Designing a minibinder against a Wolbachia DUF2188 protein

A phenylalanine stands out from a strand of our target, the DUF2188 domain-containing protein of Wolbachia pipientis, with histidines, valines and lysines nearby. An 84-residue helical binder lies across this surface. The structures here are models, so every effect on binding is a prediction rather than a measurement.

Target sequence: MTMQRRSTQRQSGEGKVFIHVTPSKNDSKWHVKEIGSKDEPRVYDTKEQAVKEAERDAREKSAREDVKSHVVIHDEHGKFEVVENFESH

Starting binder: PSKYERVLELAEELLEVKGEFSPREFARKVKRIVGKIRDEFEEGSDEYDMLDDILNADVSDEDIKLHADAALQLAEMALKKALQ

Predicted starting complex, target first:
Amino acid sequence: MTMQRRSTQRQSGEGKVFIHVTPSKNDSKWHVKEIGSKDEPRVYDTKEQAVKEAERDAREKSAREDVKSHVVIHDEHGKFEVVENFESH
Amino acid sequence: PSKYERVLELAEELLEVKGEFSPREFARKVKRIVGKIRDEFEEGSDEYDMLDDILNADVSDEDIKLHADAALQLAEMALKKALQ
């Protein structure tokens, strides 16, 4: 007999959280998108605001879900610029 | 093979991945090269852990290109660091 020990709520402990900050060429705004999330990207007027909000989300997610989170920041042209890492508590 | 020779081969593979591919094929190729570059770092190092994390993220089809592009750029930066 093989019992499948499916966790009903343990997906966060296995995944790593990646949040991307990208420019939107359509409206000159900045998007914050968590990879794998079904939520639509959050939209901010400036890169600085988007980064600040992404950092907050990453920090809270790391603490709440006990996972590492990464904020991937893109430049004004949409290219990778820098990654910030947030450890779990 | 020397570390220099391994890094040169990885750099060539990086160039090949930058060719024209469908998003899904591109992501598959990126995962392969990212894993090889990750393996040039010590397990537990910041570089290894970051590359391992980005390699193993759960990515939807709509995000696949965005995430793969970032992973490739992160791996390229790490590869340059492996030379020094």
């Amino acid at each position: 007999m093989t019992m499948q020990r499916r966790s009903t709520q343990r997906q966060s402990g296995e995944g790593k959280v990646f949040i991307h900050v990208t420019p939107s060429k359509n409206d000159s705004k900045w998007h914050v998108k968590e990879i794998g999330s079904k939520d639509e990207p959050r939209v901010y007027d400036t890169k600085e605001q988007a980064v600040k909000e992404a950092e907050r989300d990453a920090r809270e997610k790391s603490a709440r879900e006990d996972v590492k989170s990464h904020v991937v920041i893109h430049d004004e042209h949409g290219k990778f610029e820098v990654v910030e890492n947030f450890e779990s508590h | 093979p020397s570390k220099y020779e391994r890094v040169l081969e990885l750099a060539e593979e990086l160039l090949e991945v930058k060719g024209e591919f469908s998003p899904r094929e591109f992501a598959r190729k990126v995962k392969r090269i990212v894993g090889k570059i990750r393996d040039e770092f010590e397990e537990g190092s910041d570089e290894y852990d970051m590359l391992d994390d980005i390699l193993n993220a759960d990515v939807s089809d709509e995000d696949i290109k965005l995430h793969a592009d970032a992973a490739l750029q992160l791996a390229e930066m790490a590869l340059k660091k492996a030379l020094q």

That phenylalanine is Phe18. Each step mutates the binder and is compared with the reference, the best design so far.

Q: Binder Ala57, in the loop between helices 3 and 4, rests on target Phe18. Can you assess whether A57M damages binding?

A: It does; predicted binding suffers, and we keep Ala57. No reliable pose emerges, perhaps because methionine is too long for the space beside the ring.

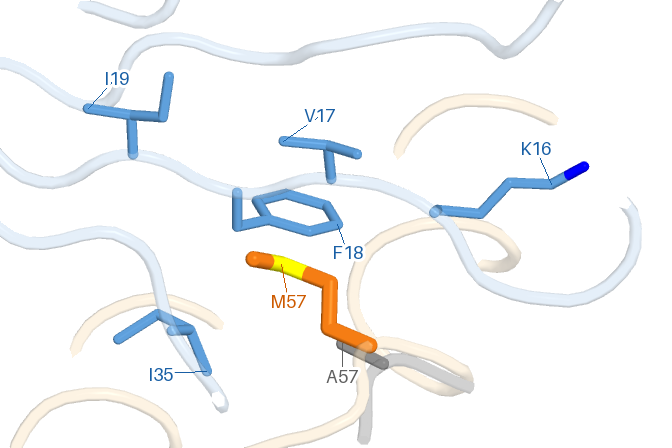
A57M, laid onto the earlier pose near target Phe18 and Ile35, with the old side chain gray, the new one orange and target residues blue. Only one of the repeated predictions is pictured each time, with dashes for its possible hydrogen bonds; the text goes by what most predictions agree on, which may be fewer bonds.

Q: Binder Ala70, on helix 4, grazes target His20 and Val72. Does A70N impair binding?

A: Yes, in the prediction, so Ala70 stays. The complex cannot be modelled with confidence; a larger, polar side chain may fit poorly here.

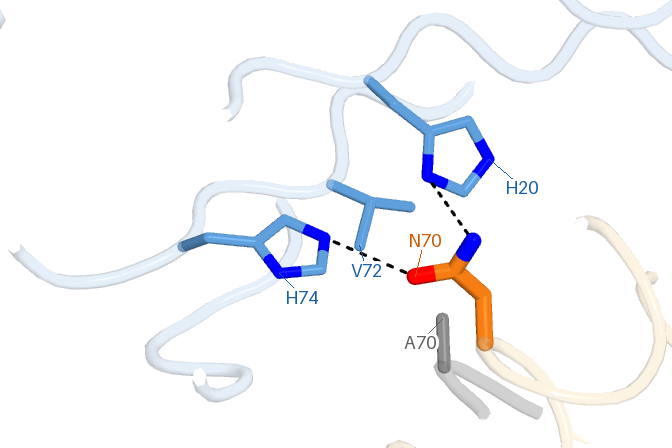
A70N with target His20, Val72 and His74.

Q: Binder Leu74, also on helix 4, packs against target Phe80 and Val83. Is L74Y worth synthesizing for tighter binding?

A: Yes, it is predicted to bind better and becomes the reference. Tyr74 packs on Val83. Its broad ring may cover this nonpolar patch better, though the contacts alone do not explain the gain.

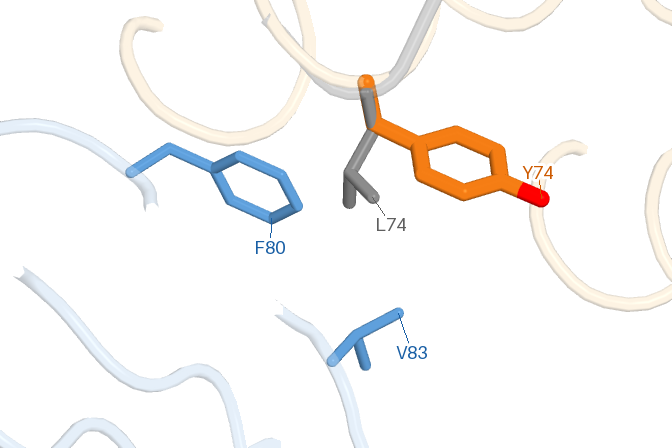
L74Y with target Phe80 and Val83.

Q: Binder Ile54, on helix 3, touches target Phe18, loop residue Asp58 touches Gly13, and Leu66 on helix 4 touches His20 and Ile35. Would you judge that I54V/D58N/L66P damages binding?

A: It does; predicted binding suffers badly, and all three are dropped. There is no dependable pose. Proline inside a helix is a natural suspect, but the mutations are not tested separately.

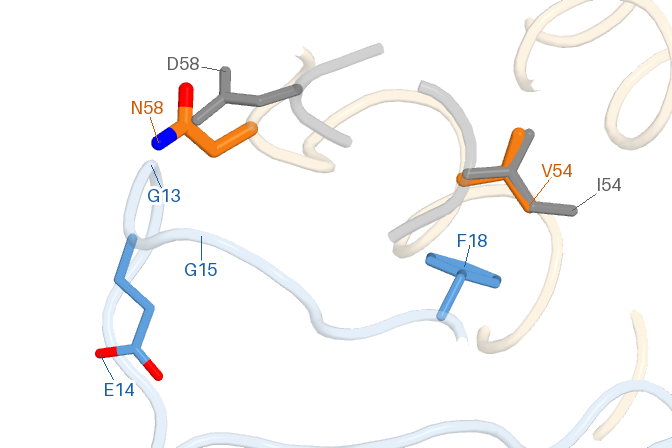
D58N and I54V with target Gly13 and Phe18.

Q: Binder Asp53, on helix 3, lies against target Lys16, Phe18 and His70, and hydrogen-bonds to that histidine. Does D53N impair binding?

A: Yes, severely in the model, so Asp53 remains. The binder finds no convincing placement. Asparagine keeps the shape but removes the charge, suggesting that this lysine-flanked spot prefers an acid.

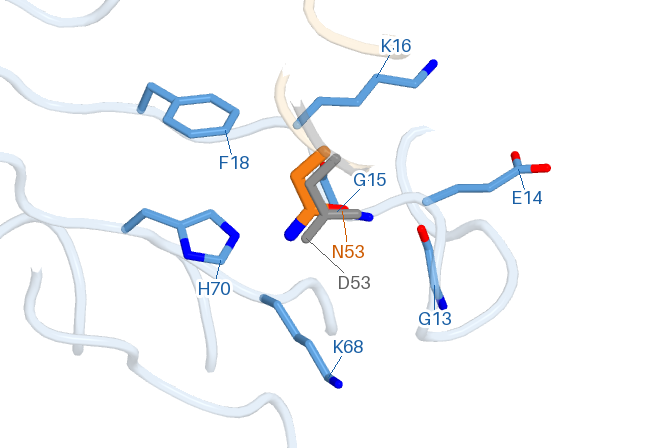
D53N with target Lys16, Phe18, Lys68 and His70.

Q: Binder Tyr48, on helix 3, makes no lasting target contact, Ile54 packs on target Phe18, and loop residue Ser60 brushes Gly36. Is Y48A/I54M/S60N worth making?

A: Yes, predicted binding is far better, and this is our new reference. Ala48 stays clear of the target, Met54 keeps the Phe18 contact, and Asn60 settles against Gly36. This step alone cannot divide the credit.

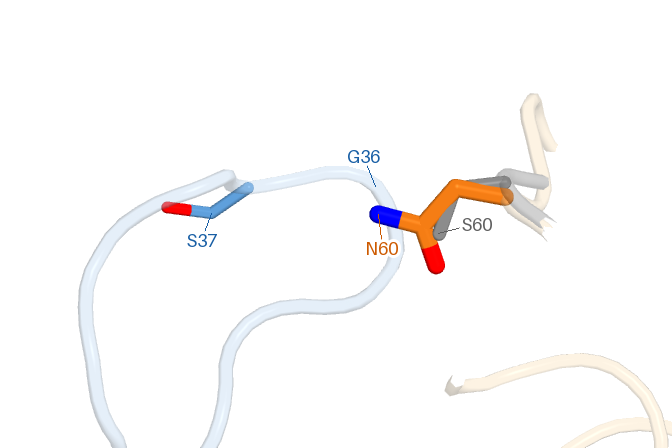
S60N with target Gly36 and Ser37.

Q: Binder His67, on helix 4, packs against target Phe18. What is your assessment: does H67Y damage binding?

A: It does; computed binding falls steeply, and we retain His67. Tyrosine touches both Phe18 and Ile35, so added contact is no guarantee of improvement. The larger ring may crowd the site.

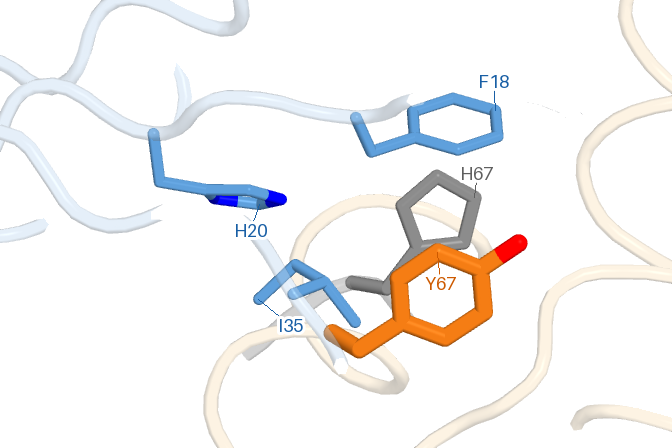
H67Y with target Phe18, His20 and Ile35.

Q: Binder Ala70 now lightly touches target His20, Val72, His74 and Phe80. Does A70G impair binding?

A: Yes, modelled binding weakens, so alanine stays. Glycine grazes only His20. Binder Leu66 and His67 pick up target Ile35, but Asp53 loses its packing on His70, and Glu62 its salt bridge to Lys33. The methyl group probably fills a small gap and steadies the helix.

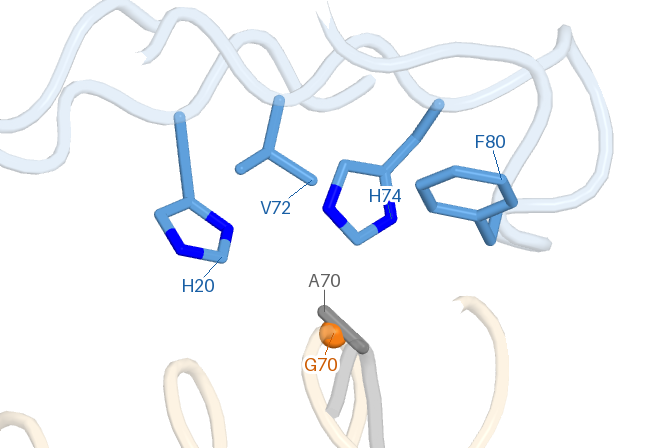
A70G with target His20, Val72, His74 and Phe80.

Q: Binder Asn60 sits against target Gly36. Is the reversion N60S worth synthesizing?

A: No, it is predicted to bind worse, and Asn60 is kept. Serine hardly reaches Gly36. This isolates one part of the earlier triple mutation: asparagine contributes, probably by reaching the target's loop.

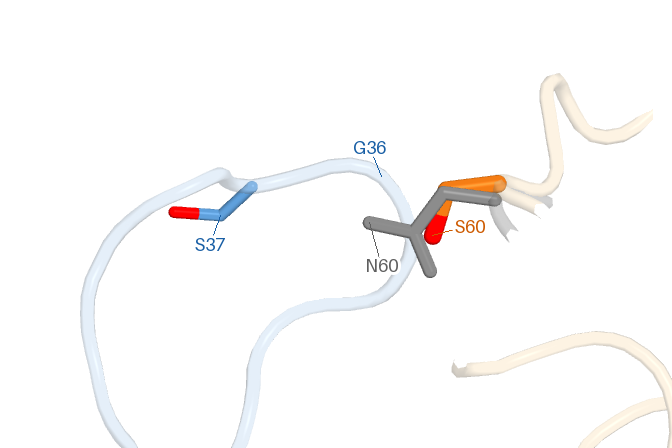
N60S with target Gly36 and Ser37.

Q: Binder Met54 contacts target Phe18, Asn60 contacts Gly36, and Tyr74 contacts Phe80 and Val83. Can you assess whether M54F/N60H/Y74L damages binding?

A: It does, heavily in the prediction, and the reference stands. Phe54 spreads across Phe18, Val72 and Val83, while binder Met50 loses Phe18. His60 still meets Gly36, and Leu74 keeps only Phe80. Undoing the helpful tyrosine may matter, but no single mutation can be blamed.

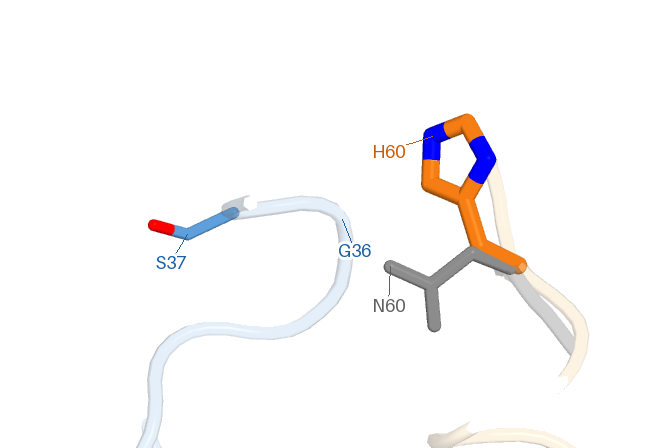
N60H with target Gly36 and Ser37.

Q: Return to binder His67, lying on target Phe18. Does H67Q impair binding?

A: No; predicted binding is about the same, and His67 stays in the reference. Glutamine packs on Phe18 and Ile35 and hydrogen-bonds to His20, while binder Glu62 loses its bridge to Lys33. A slim, flexible side chain seems to fit where tyrosine does not.

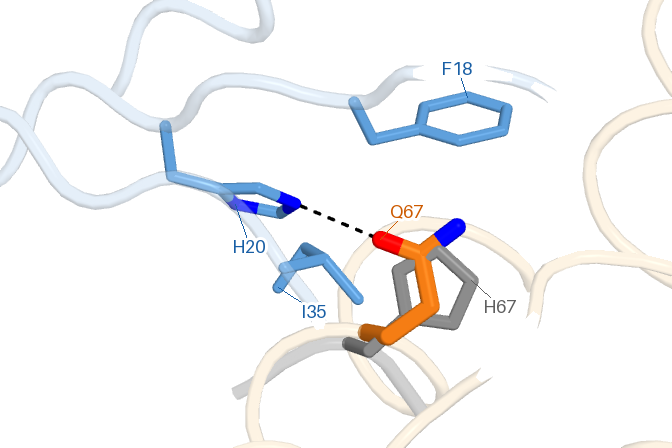
H67Q with target Phe18, His20 and Ile35.

Q: Binder Ala70 skims target His20, Val72, His74 and Phe80. Is A70E worth making for tighter binding?

A: No, it is expected to bind far worse and is discarded. No trustworthy pose appears. Burying a charge in a tight space is probably costly, and alanine beats both smaller and larger replacements.

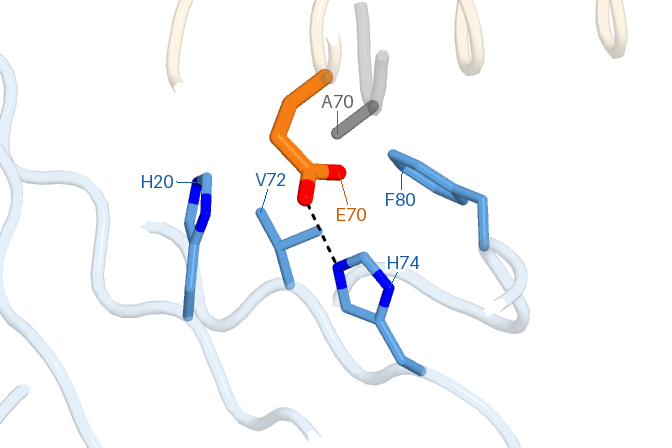
A70E with target His20, Val72, His74 and Phe80.

Q: Binder Asp53 now forms a salt bridge with target Lys68, alongside its Lys16, Phe18 and His70 contacts. Would you judge that D53I damages binding?

A: It does; modelled binding suffers greatly, so we keep aspartate. Isoleucine packs on Phe18 and His70 but loses Lys16, the salt bridge and the hydrogen bond. The bridge from binder Glu62 to Lys33 also goes. As with asparagine, the missing charge is the likely cause.

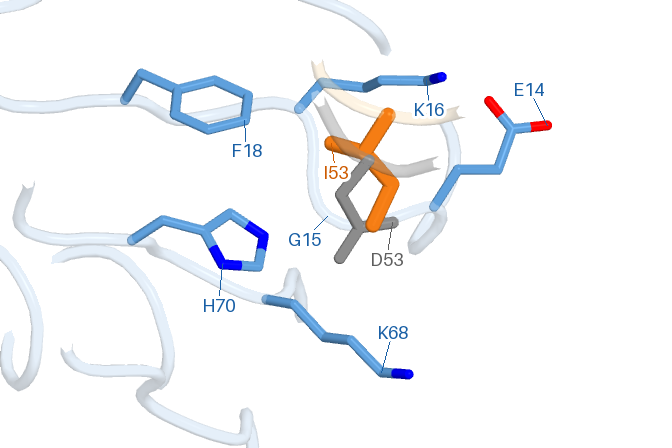
D53I with target Lys16, Phe18, Lys68 and His70.

Q: Binder Tyr74 covers target Phe80 and Val83. Does Y74S impair binding?

A: Yes, sharply in the prediction, and Tyr74 remains. Serine scarcely touches either residue. Binder Leu66 gains target His74 and Ala70 packs on Phe80, but Asn60 leaves Gly36 and Gln73 loses its hydrogen bond to the Phe80 backbone. A hydroxyl without the ring apparently leaves the patch uncovered.

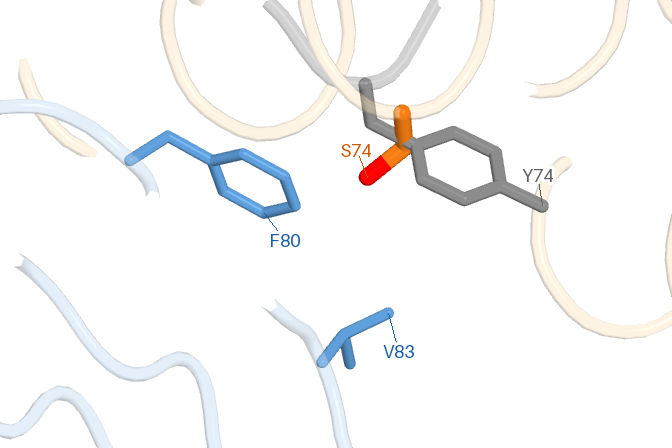
Y74S with target Phe80 and Val83.

Q: Binder Gln73, on helix 4, packs on target Phe80 and hydrogen-bonds to its backbone. Is Q73L worth synthesizing?

A: No, predicted binding is much worse, so Gln73 stays. Leucine packs against Lys79 and Phe80 but cannot make the hydrogen bond, which probably leaves a backbone group without its partner.

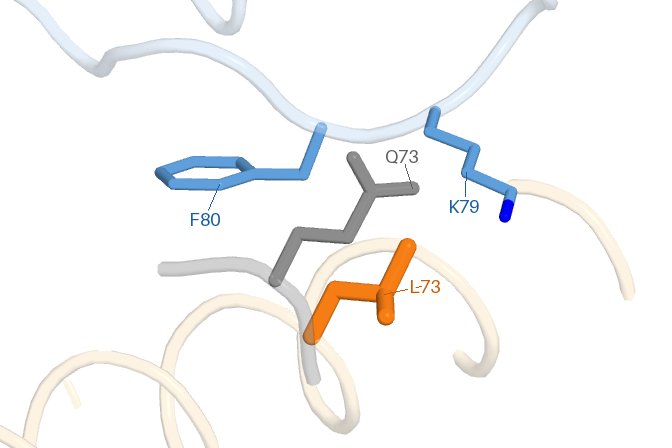
Q73L with target Lys79 and Phe80.

Q: Binder Met50, on helix 3, touches target Phe18, His70 and Val83. Can you assess whether M50F damages binding?

A: It doesn't; predicted binding improves, and M50F joins the reference. Phenylalanine keeps the same partners, and its rigid ring may fit them more snugly. Binder Asp53 gains a salt bridge to Lys16, although Tyr74 slips off Val83.

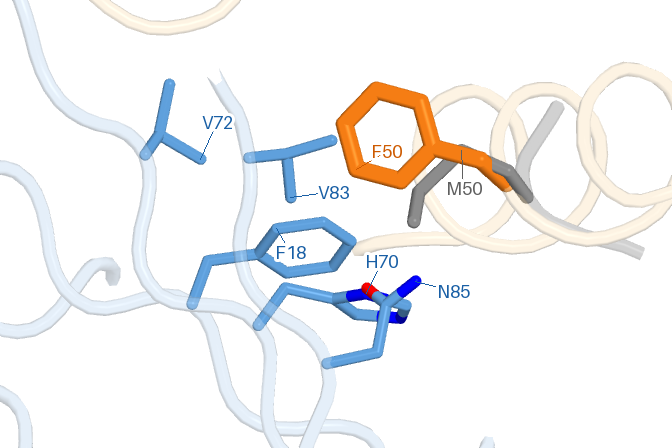
M50F with target Phe18, His70 and Val83.

Q: Binder Val7 on helix 1 and Ala68 on helix 4 have no persistent target contact, while Met77 on helix 4 packs on target Phe80. Does V7L/A68S/M77K impair binding?

A: No, it improves computed binding and becomes the reference. Lys77 still lies on Phe80 and adds a hydrogen bond to the Glu81 backbone, and binder Tyr74 regains Val83. Leu7 and Ser68 remain off the interface. Lysine's long stem and polar tip plausibly suit this spot, but its effect is not isolated.

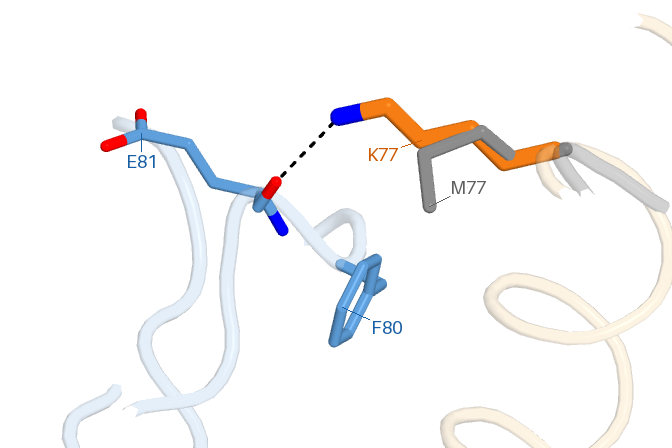
M77K with target Phe80 and Glu81.

Q: Binder Phe50 packs on target Phe18, His70 and Val83. Asp63, on helix 4, pairs with Lys33, touches Ile35 and hydrogen-bonds to the Gly36 backbone. Lys77 engages Phe80 and Glu81. Is F50Y/D63Y/K77Y worth making?

A: No, it is predicted to bind far worse, and none is kept. The model gives no credible pose. Losing the Asp63 salt bridge could be responsible, as could crowding by any of the tyrosines.

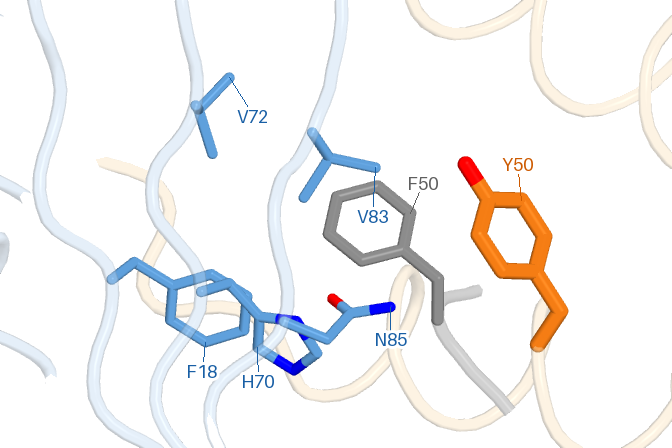
F50Y, laid onto the earlier pose near target Phe18, His70 and Val83.

Q: Binder Leu66 rests on target His20 and Ile35. Would you judge that L66R damages binding?

A: It does; predicted binding drops steeply, and Leu66 stays. Arginine holds His20 but loses Ile35, and a new salt bridge from binder Asp53 to Lys68 does not compensate. A positive charge probably suits neither the nonpolar Ile35 nor nearby Lys33.

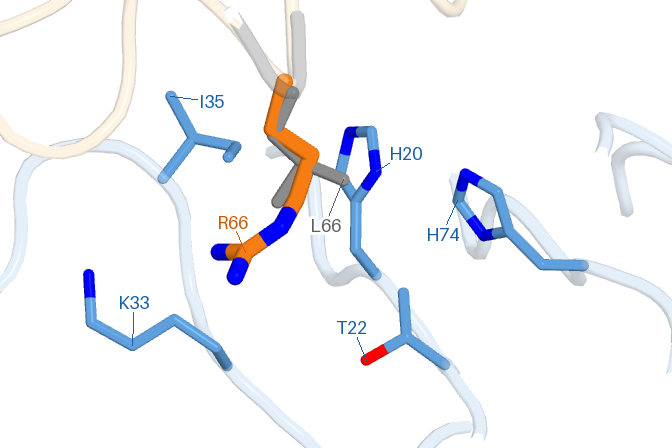
L66R with target His20, Lys33 and Ile35.

The best design overall carries V7L/Y48A/M50F/I54M/S60N/A68S/L74Y/M77K. It has a confidently modelled interface and is predicted to bind far better than the start.

Final binder: PSKYERLLELAEELLEVKGEFSPREFARKVKRIVGKIRDEFEEGSDEADFLDDMLNADVNDEDIKLHSDAALQYAEKALKKALQ

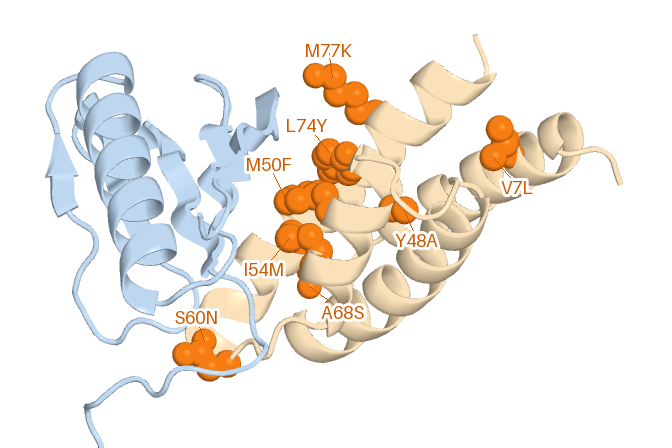
The final complex, with the target pale blue, the binder pale orange and side chains that differ from the start as orange spheres.

What does this target want? The predictions favor close packing around target Phe18, supplied by binder Phe50, Met54, Ala57 and histidine or glutamine at 67. They favor a nonpolar Leu66 against target His20 and Ile35, a small Ala70, and a broad Tyr74 over target Phe80 and Val83.

Around that packing, they favor binder Asp53 beside the target's lysines and His70, Asn60 against Gly36, and Gln73 bonded to the Phe80 backbone. Binder Asp63, paired with target Lys33, and Lys77, reaching the Glu81 backbone, also belong to the modelled interface, though neither is tested alone.

The predictions argue against extra bulk at binder positions 57, 67 and 70, shrinking 60, 70 or 74, placing a charge at 66 or 70, and giving up the acid at 53 or the hydrogen bond at 73.